Scientist: The target is a DUF6894 domain-containing protein from Bradyrhizobium: MPRFHFHIMDGTDLFDRDGLQLPDVAAAKLEAIRLAGAVLSESRAGSIWQDQPWQMIVNDDPTPNTGLAHFTLTLTVRGSEAPTAT

The starting nanobody, numbered sequentially, is: QGQLVESGGGLVQPGGSLRLSCADAGDIDNIATMAWYRQAPGKERELVARIGLSGSTDYADFVKGRFTISRDNAKSTLYLQMNSLKPEDTAMYYCARGRGMYSQDPRFYYWGQGTRVTVSA

Folding the sequences together gives this model.
């Protein structure tokens, strides 16, 4: 089975050195969605609320900058906190 | 730098239950794979359960639904709920943390000192 690496680029830049064996890219996309939800829910969502890009680069290498990515997941939040406390 | 500290071990009768806890006393990234391993006298250390950030779990076959691994990232704590304990579960239980989100190679794990579980009449 191919091995996919899920690198998170959220200002702290978390490299996935180990990767995960999955049968194909479709399975990797499903895992990417699950992992993104878990990472963001565990108090790592701060960057998307502060107008910083949140990216997951999924490639076949222990580093994010080597080779071609299979895909990149990018999350952004439009807008700011609601203005109407007053 | 972080130190993993296990607790909750002890003496229990067959059929009993224990809940093991593992606290990270240092700066731990809550995204790492966490695991429980055990080692009985004269045996090799063996995986009991592993849990990843995405919620996936991996249990050894001998667990057969009796143990449940969980993590509370707000408290930086890993748990193992052990039910229906048998004498063959007697071992030193170790908390382990991988280097990353999908770490499966125990050669690169960080280990606690262990907590003893004894199951005897």
């Amino acid at each position: 089975m191919p091995r996919f690496h899920f690198h998170i680029m959220d200002g702290t830049d978390l490299f996935d050195r180990d990767g995960l064996q999955l049968p194909d890219v479709a399975a990797a996309k499903l895992e990417a969605i699950r992992l993104a939800g878990a990472v963001l829910s565990e108090s790592r969502a701060g960057s998307i609320w502060q107008d910083q890009p949140w990216q997951m680069i999924v490639n076949d290498d222990p580093t994010p900058n080597t080779g071609l990515a299979h895909f990149t997941l990018t999350l952004t939040v439009r807008g700011s906190e609601a203005p109407t406390a007053t | 730098q972080g130190q993993l500290v296990e607790s909750g071990g002890g003496l229990v009768q067959p059929g009993g239950s224990l809940r093991l806890s593992c606290a990270d006393a240092g700066d731990i990234d809550n995204i790492a794979t966490m695991a429980w391993y055990r080692q009985a006298p004269g045996k090799e250390r063996e995986l009991v359960a592993r849990i990843g950030l995405s919620g996936s779990t991996d249990y050894a076959d001998f667990v057969k639904g009796r143990f449940t691994i969980s993590r509370d990232n707000a408290k930086s704590t890993l748990y193992l709920q052990m039910n229906s304990l048998k004498p063959e579960d007697t071992a030193m239980y170790y908390c382990a943390r991988g280097r990353g989100m999908y770490s499966q190679d125990p050669r690169f794990y960080y280990w606690g000192q262990g907590t003893r579980v004894t199951v005897s009449a």

All structures and outcomes here are model predictions, untested by experiment.

Binder S103, in CDR3, hydrogen-bonds to target D18. True or false: S103N would outperform the starting design in binding.

Colleague: False, it is predicted to underperform badly. No reliable pose emerges, so the contacts offer no explanation.

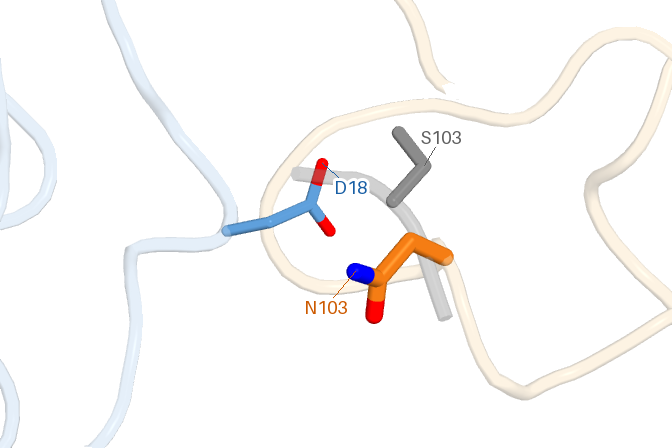
S103N overlaid on the earlier pose, with the old side chain gray, the new one orange and target D18 blue. Only one of the repeated predictions is pictured each time, with dashes for its possible hydrogen bonds; only those that persist from model to model count as bonds in the text.

Scientist: Say whether S103D, replacing that same serine, raises binding.

Colleague: It does in the prediction, and the edit is kept. The aspartate sits near target D18, where like charges should repel, so the contacts don't explain the gain.

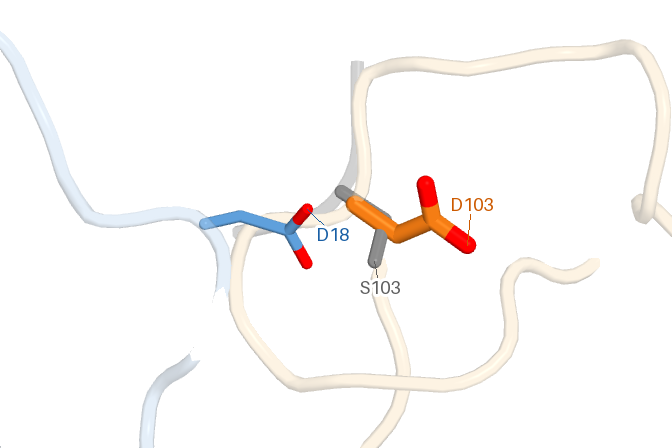
S103D beside target D18.

Scientist: Binder S56, in CDR2, grazes target L20 and E31. Estimate whether S56L improves, impairs or maintains binding.

Colleague: It likely improves predicted binding, and carries forward. The leucine rests against target L20, plausibly burying hydrophobic surface. Binder D29 also gains a salt bridge to target R44.

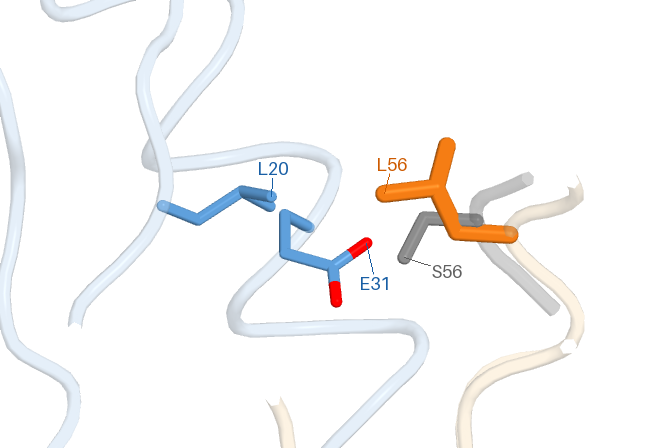
S56L with target L20 and E31.

Scientist: Binder Y102, in CDR3, lies against target F6, D16, G19, L20, E31 and L35, hydrogen-bonding to E31. True or false: Y102R would outperform the best design so far.

Colleague: False, it is predicted to fare far worse, with no dependable pose. A flexible, charged chain probably cannot replace a ring in this partly hydrophobic pocket.

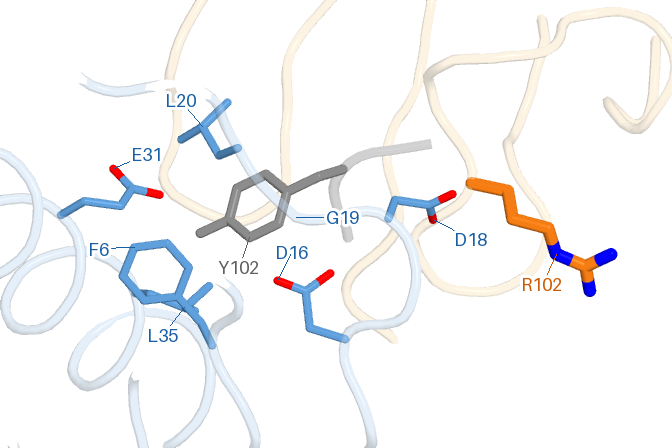
Y102R overlaid on the earlier pose, near target F6, L20, E31 and L35.

Scientist: Binder M101, in CDR3, contacts target I8, L14 and L35. Say whether M101L raises binding.

Colleague: It doesn't; predicted binding is flat, so methionine stays. Leucine loses target I8 but holds L14 and L35, apparently covering enough of this hydrophobic patch.

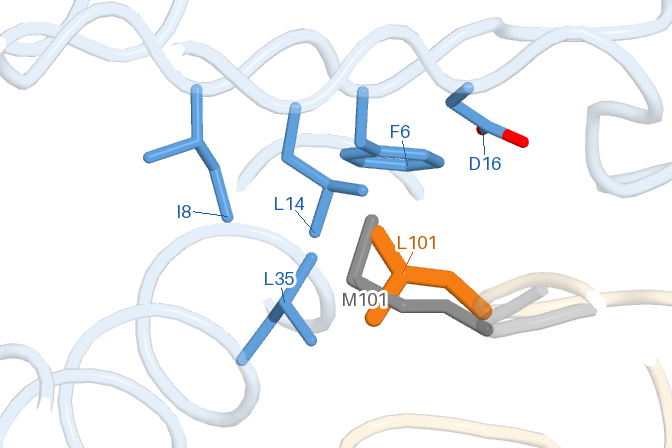
M101L with target I8, L14 and L35.

Scientist: Binder I31, in CDR1, leans on target L14. Does I31L improve, impair or maintain binding?

Colleague: It is expected to maintain it, and isn't kept. The leucine meets target E42 instead, perhaps an even trade.

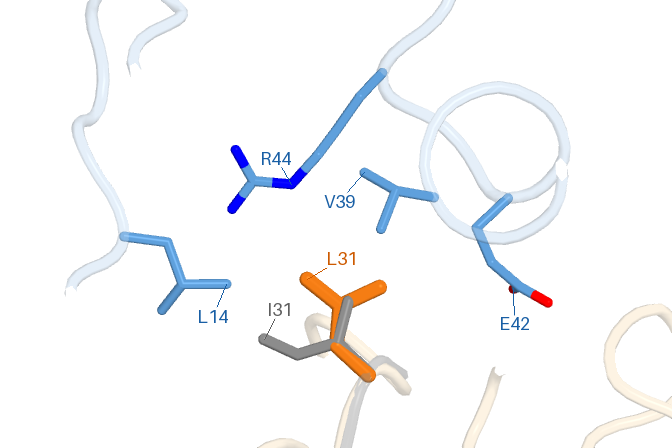
I31L with target L14 and E42.

Scientist: Binder G100, in CDR3, only brushes target D18. True or false: G100Y would outperform the best design so far.

Colleague: False, modelled binding is much poorer, and the binder's placement becomes uncertain. The loop may need glycine's small size or backbone freedom.

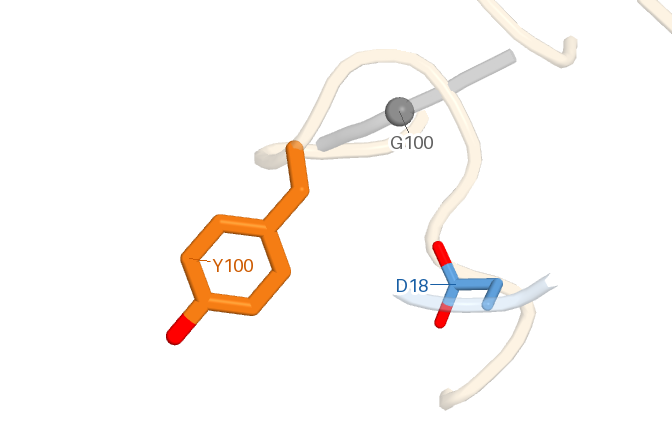
G100Y overlaid on the earlier pose, beside target D18.

Scientist: Say whether G100L, at the same glycine, raises binding.

Colleague: It doesn't; it sharply lowers predicted binding and leaves no trustworthy pose. Aromatic and aliphatic bulk both fail, which fits a cramped or tightly bent loop.

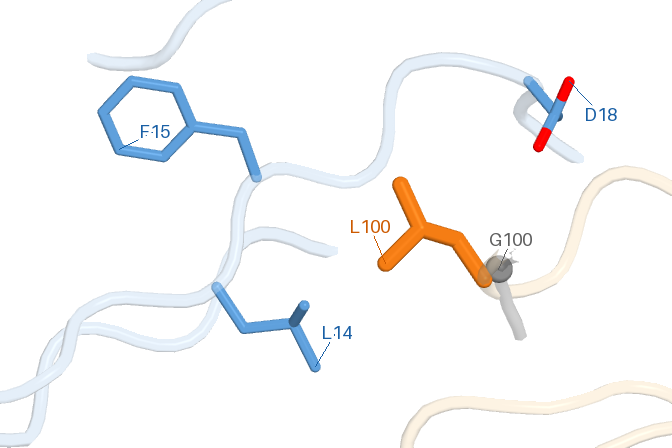
G100L overlaid on the earlier pose, near target L14, F15 and D18.

Scientist: Y102H replaces the binder tyrosine that fills the pocket and bonds to target E31. Estimate its effect on binding.

Colleague: It likely impairs it, by the prediction. Histidine keeps target F6, D16, G19 and L20 and hydrogen-bonds to D16, but loses E31 and L35, probably through shorter reach. Binder L56 shifts from target L20 to E31, while binder L53 and M101 lose target L35 and L14, respectively.

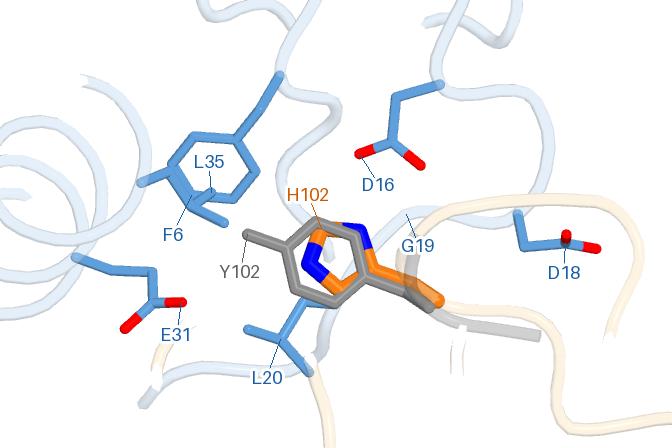
Y102H with target F6, D16, G19, L20, E31 and L35.

Scientist: Binder D29, in CDR1, has that salt bridge to target R44. True or false: D29Q would outperform the best design so far.

Colleague: False, the two are predicted to tie, so aspartate stays. Glutamine lies against target E42 and hydrogen-bonds to its backbone, possibly offsetting the lost bridge. Binder M101 also loses target I8.

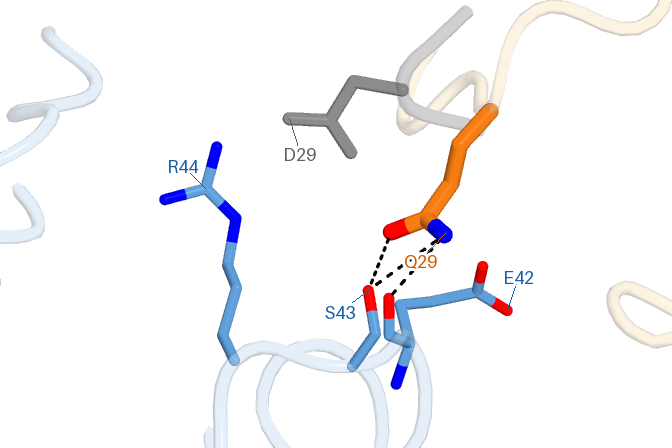
D29Q with target E42, S43 and R44.

Scientist: Say whether I31K, replacing the binder isoleucine on target L14, raises binding.

Colleague: It doesn't; computed binding is level, and isoleucine stays. Lysine still touches target L14, presumably through its hydrocarbon stem.

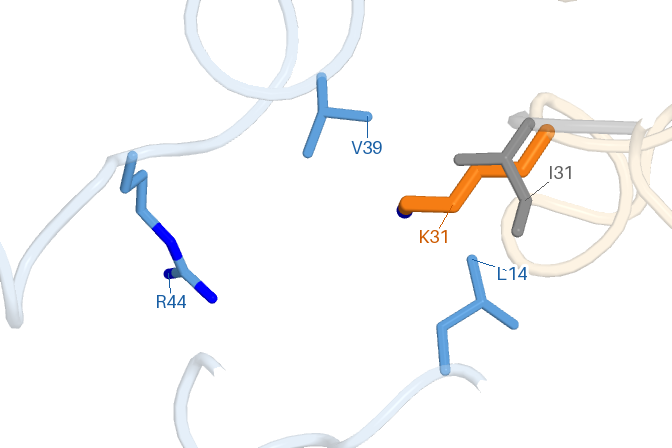
I31K with target L14, V39 and R44.

Scientist: Binder S54, in CDR2, hydrogen-bonds to target E31 and sits against R34 and L35 on that helix. Estimate whether S54E improves, impairs or maintains binding.

Colleague: It is expected to impair it severely, and no pose is convincing. Glutamate probably crowds the helix and repels target E31.

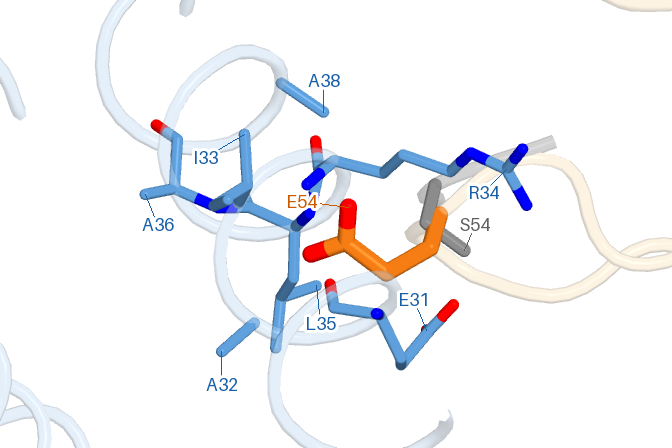
S54E overlaid on the earlier pose, near target E31, R34 and L35.

Scientist: Binder G52, in CDR2, has no consistent target contact. True or false: G52Y would outperform the best design so far.

Colleague: True, it is predicted to outperform it, and the edit is kept. Tyrosine reaches target L20, plausibly filling empty space, and binder Q104 gains a hydrogen bond to the backbone of target G19. Meanwhile, binder L56 and Y102 give up their packing against target L20 and G19, respectively.

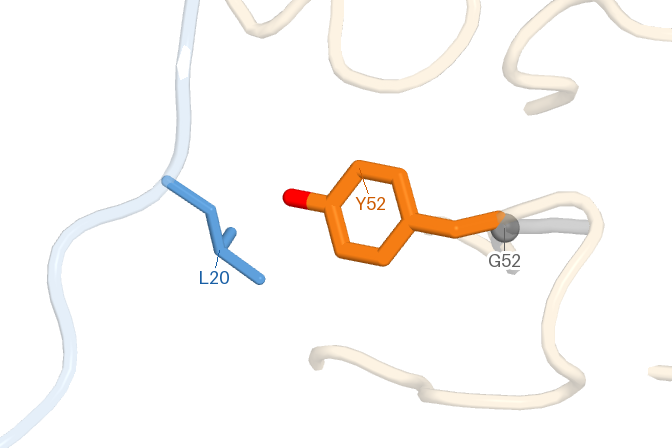
G52Y with target L20.

Scientist: Binder Y102 now contacts target F6, D16, L20, E31 and L35, with its hydrogen bond intact. Say whether Y102N raises binding.

Colleague: It doesn't; predicted binding drops steeply, without a reliable pose. Asparagine is probably too small and polar to fill the pocket.

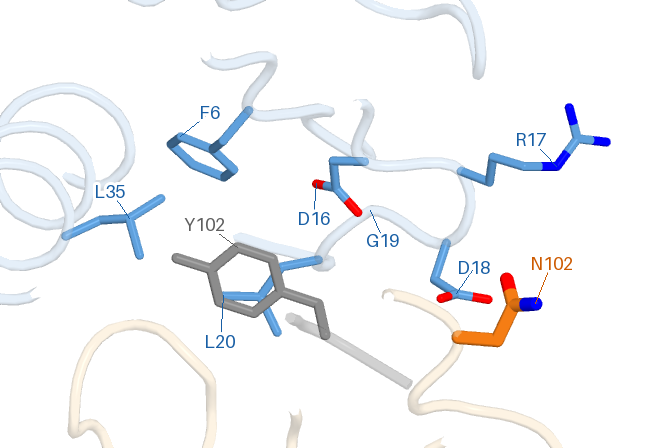
Y102N overlaid on the earlier pose, near target F6, D16, L20 and L35.

Scientist: Y102F removes the hydroxyl from that tyrosine, the partner of target E31. Does it improve, impair or maintain binding?

Colleague: It likely impairs modelled binding. Phenylalanine keeps the same neighbours but loses the hydrogen bond, suggesting the hydroxyl matters. Binder L56 also regains target L20, and binder D103 loses its packing against target D18.

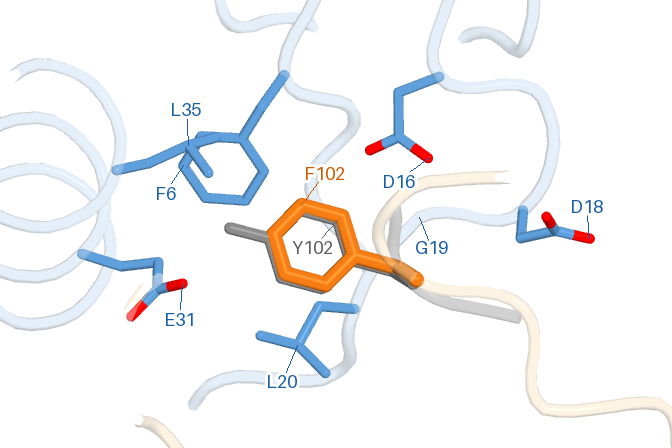
Y102F with target F6, D16, L20, E31 and L35.

Scientist: In the best design so far, binder L56 just skims target L20 and E31. True or false: L56M would outperform that design.

Colleague: False, the prediction is a tie, so leucine stays. Methionine settles against target L20, L22 and E31, but its flexibility may cancel the benefit.

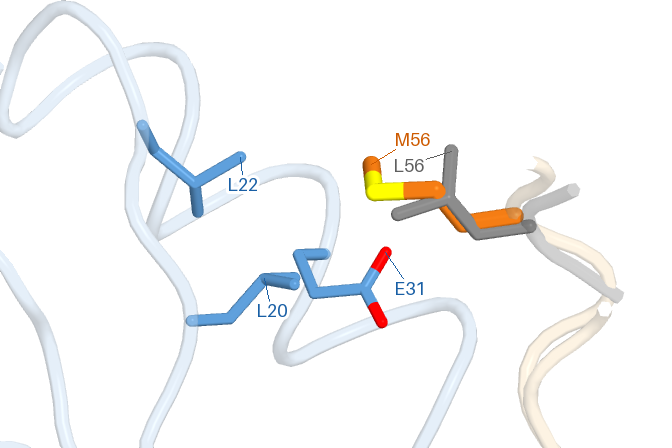
L56M with target L20, L22 and E31.

Scientist: Which design is best overall?

Colleague: G52Y+S56L+S103D, predicted to bind far better than the start, with a confidently modelled interface: QGQLVESGGGLVQPGGSLRLSCADAGDIDNIATMAWYRQAPGKERELVARIYLSGLTDYADFVKGRFTISRDNAKSTLYLQMNSLKPEDTAMYYCARGRGMYDQDPRFYYWGQGTRVTVSA

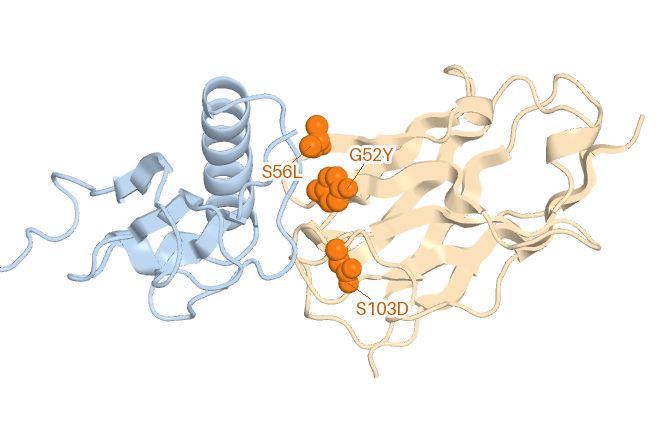
The final complex, target pale blue and binder pale orange, with the G52Y+S56L+S103D side chains as orange spheres.

Scientist: What does this target want from a binder?

Colleague: The predictions favor tyrosine at binder position 102, with its ring among target F6, L20 and L35 and a hydrogen bond to target E31. Binder S54 suits that same glutamate as a small, polar partner.

Around these, they favor hydrophobic cover: binder Y52 on target L20 with leucine or methionine nearby at 56, and methionine or leucine at binder 101 on target L14 and L35. Aspartate is preferred at binder 103, for unclear reasons. Binder L53 meets target L35, A38 and V39, binder N73 meets target E42, and binder Q104 bonds to target G19, though no edit tests those three. Binder positions 29 and 31 tolerate the edits tried.

In the binder, the predictions argue against replacing Y102, adding bulk at G100, or placing glutamate at 54 or asparagine at 103.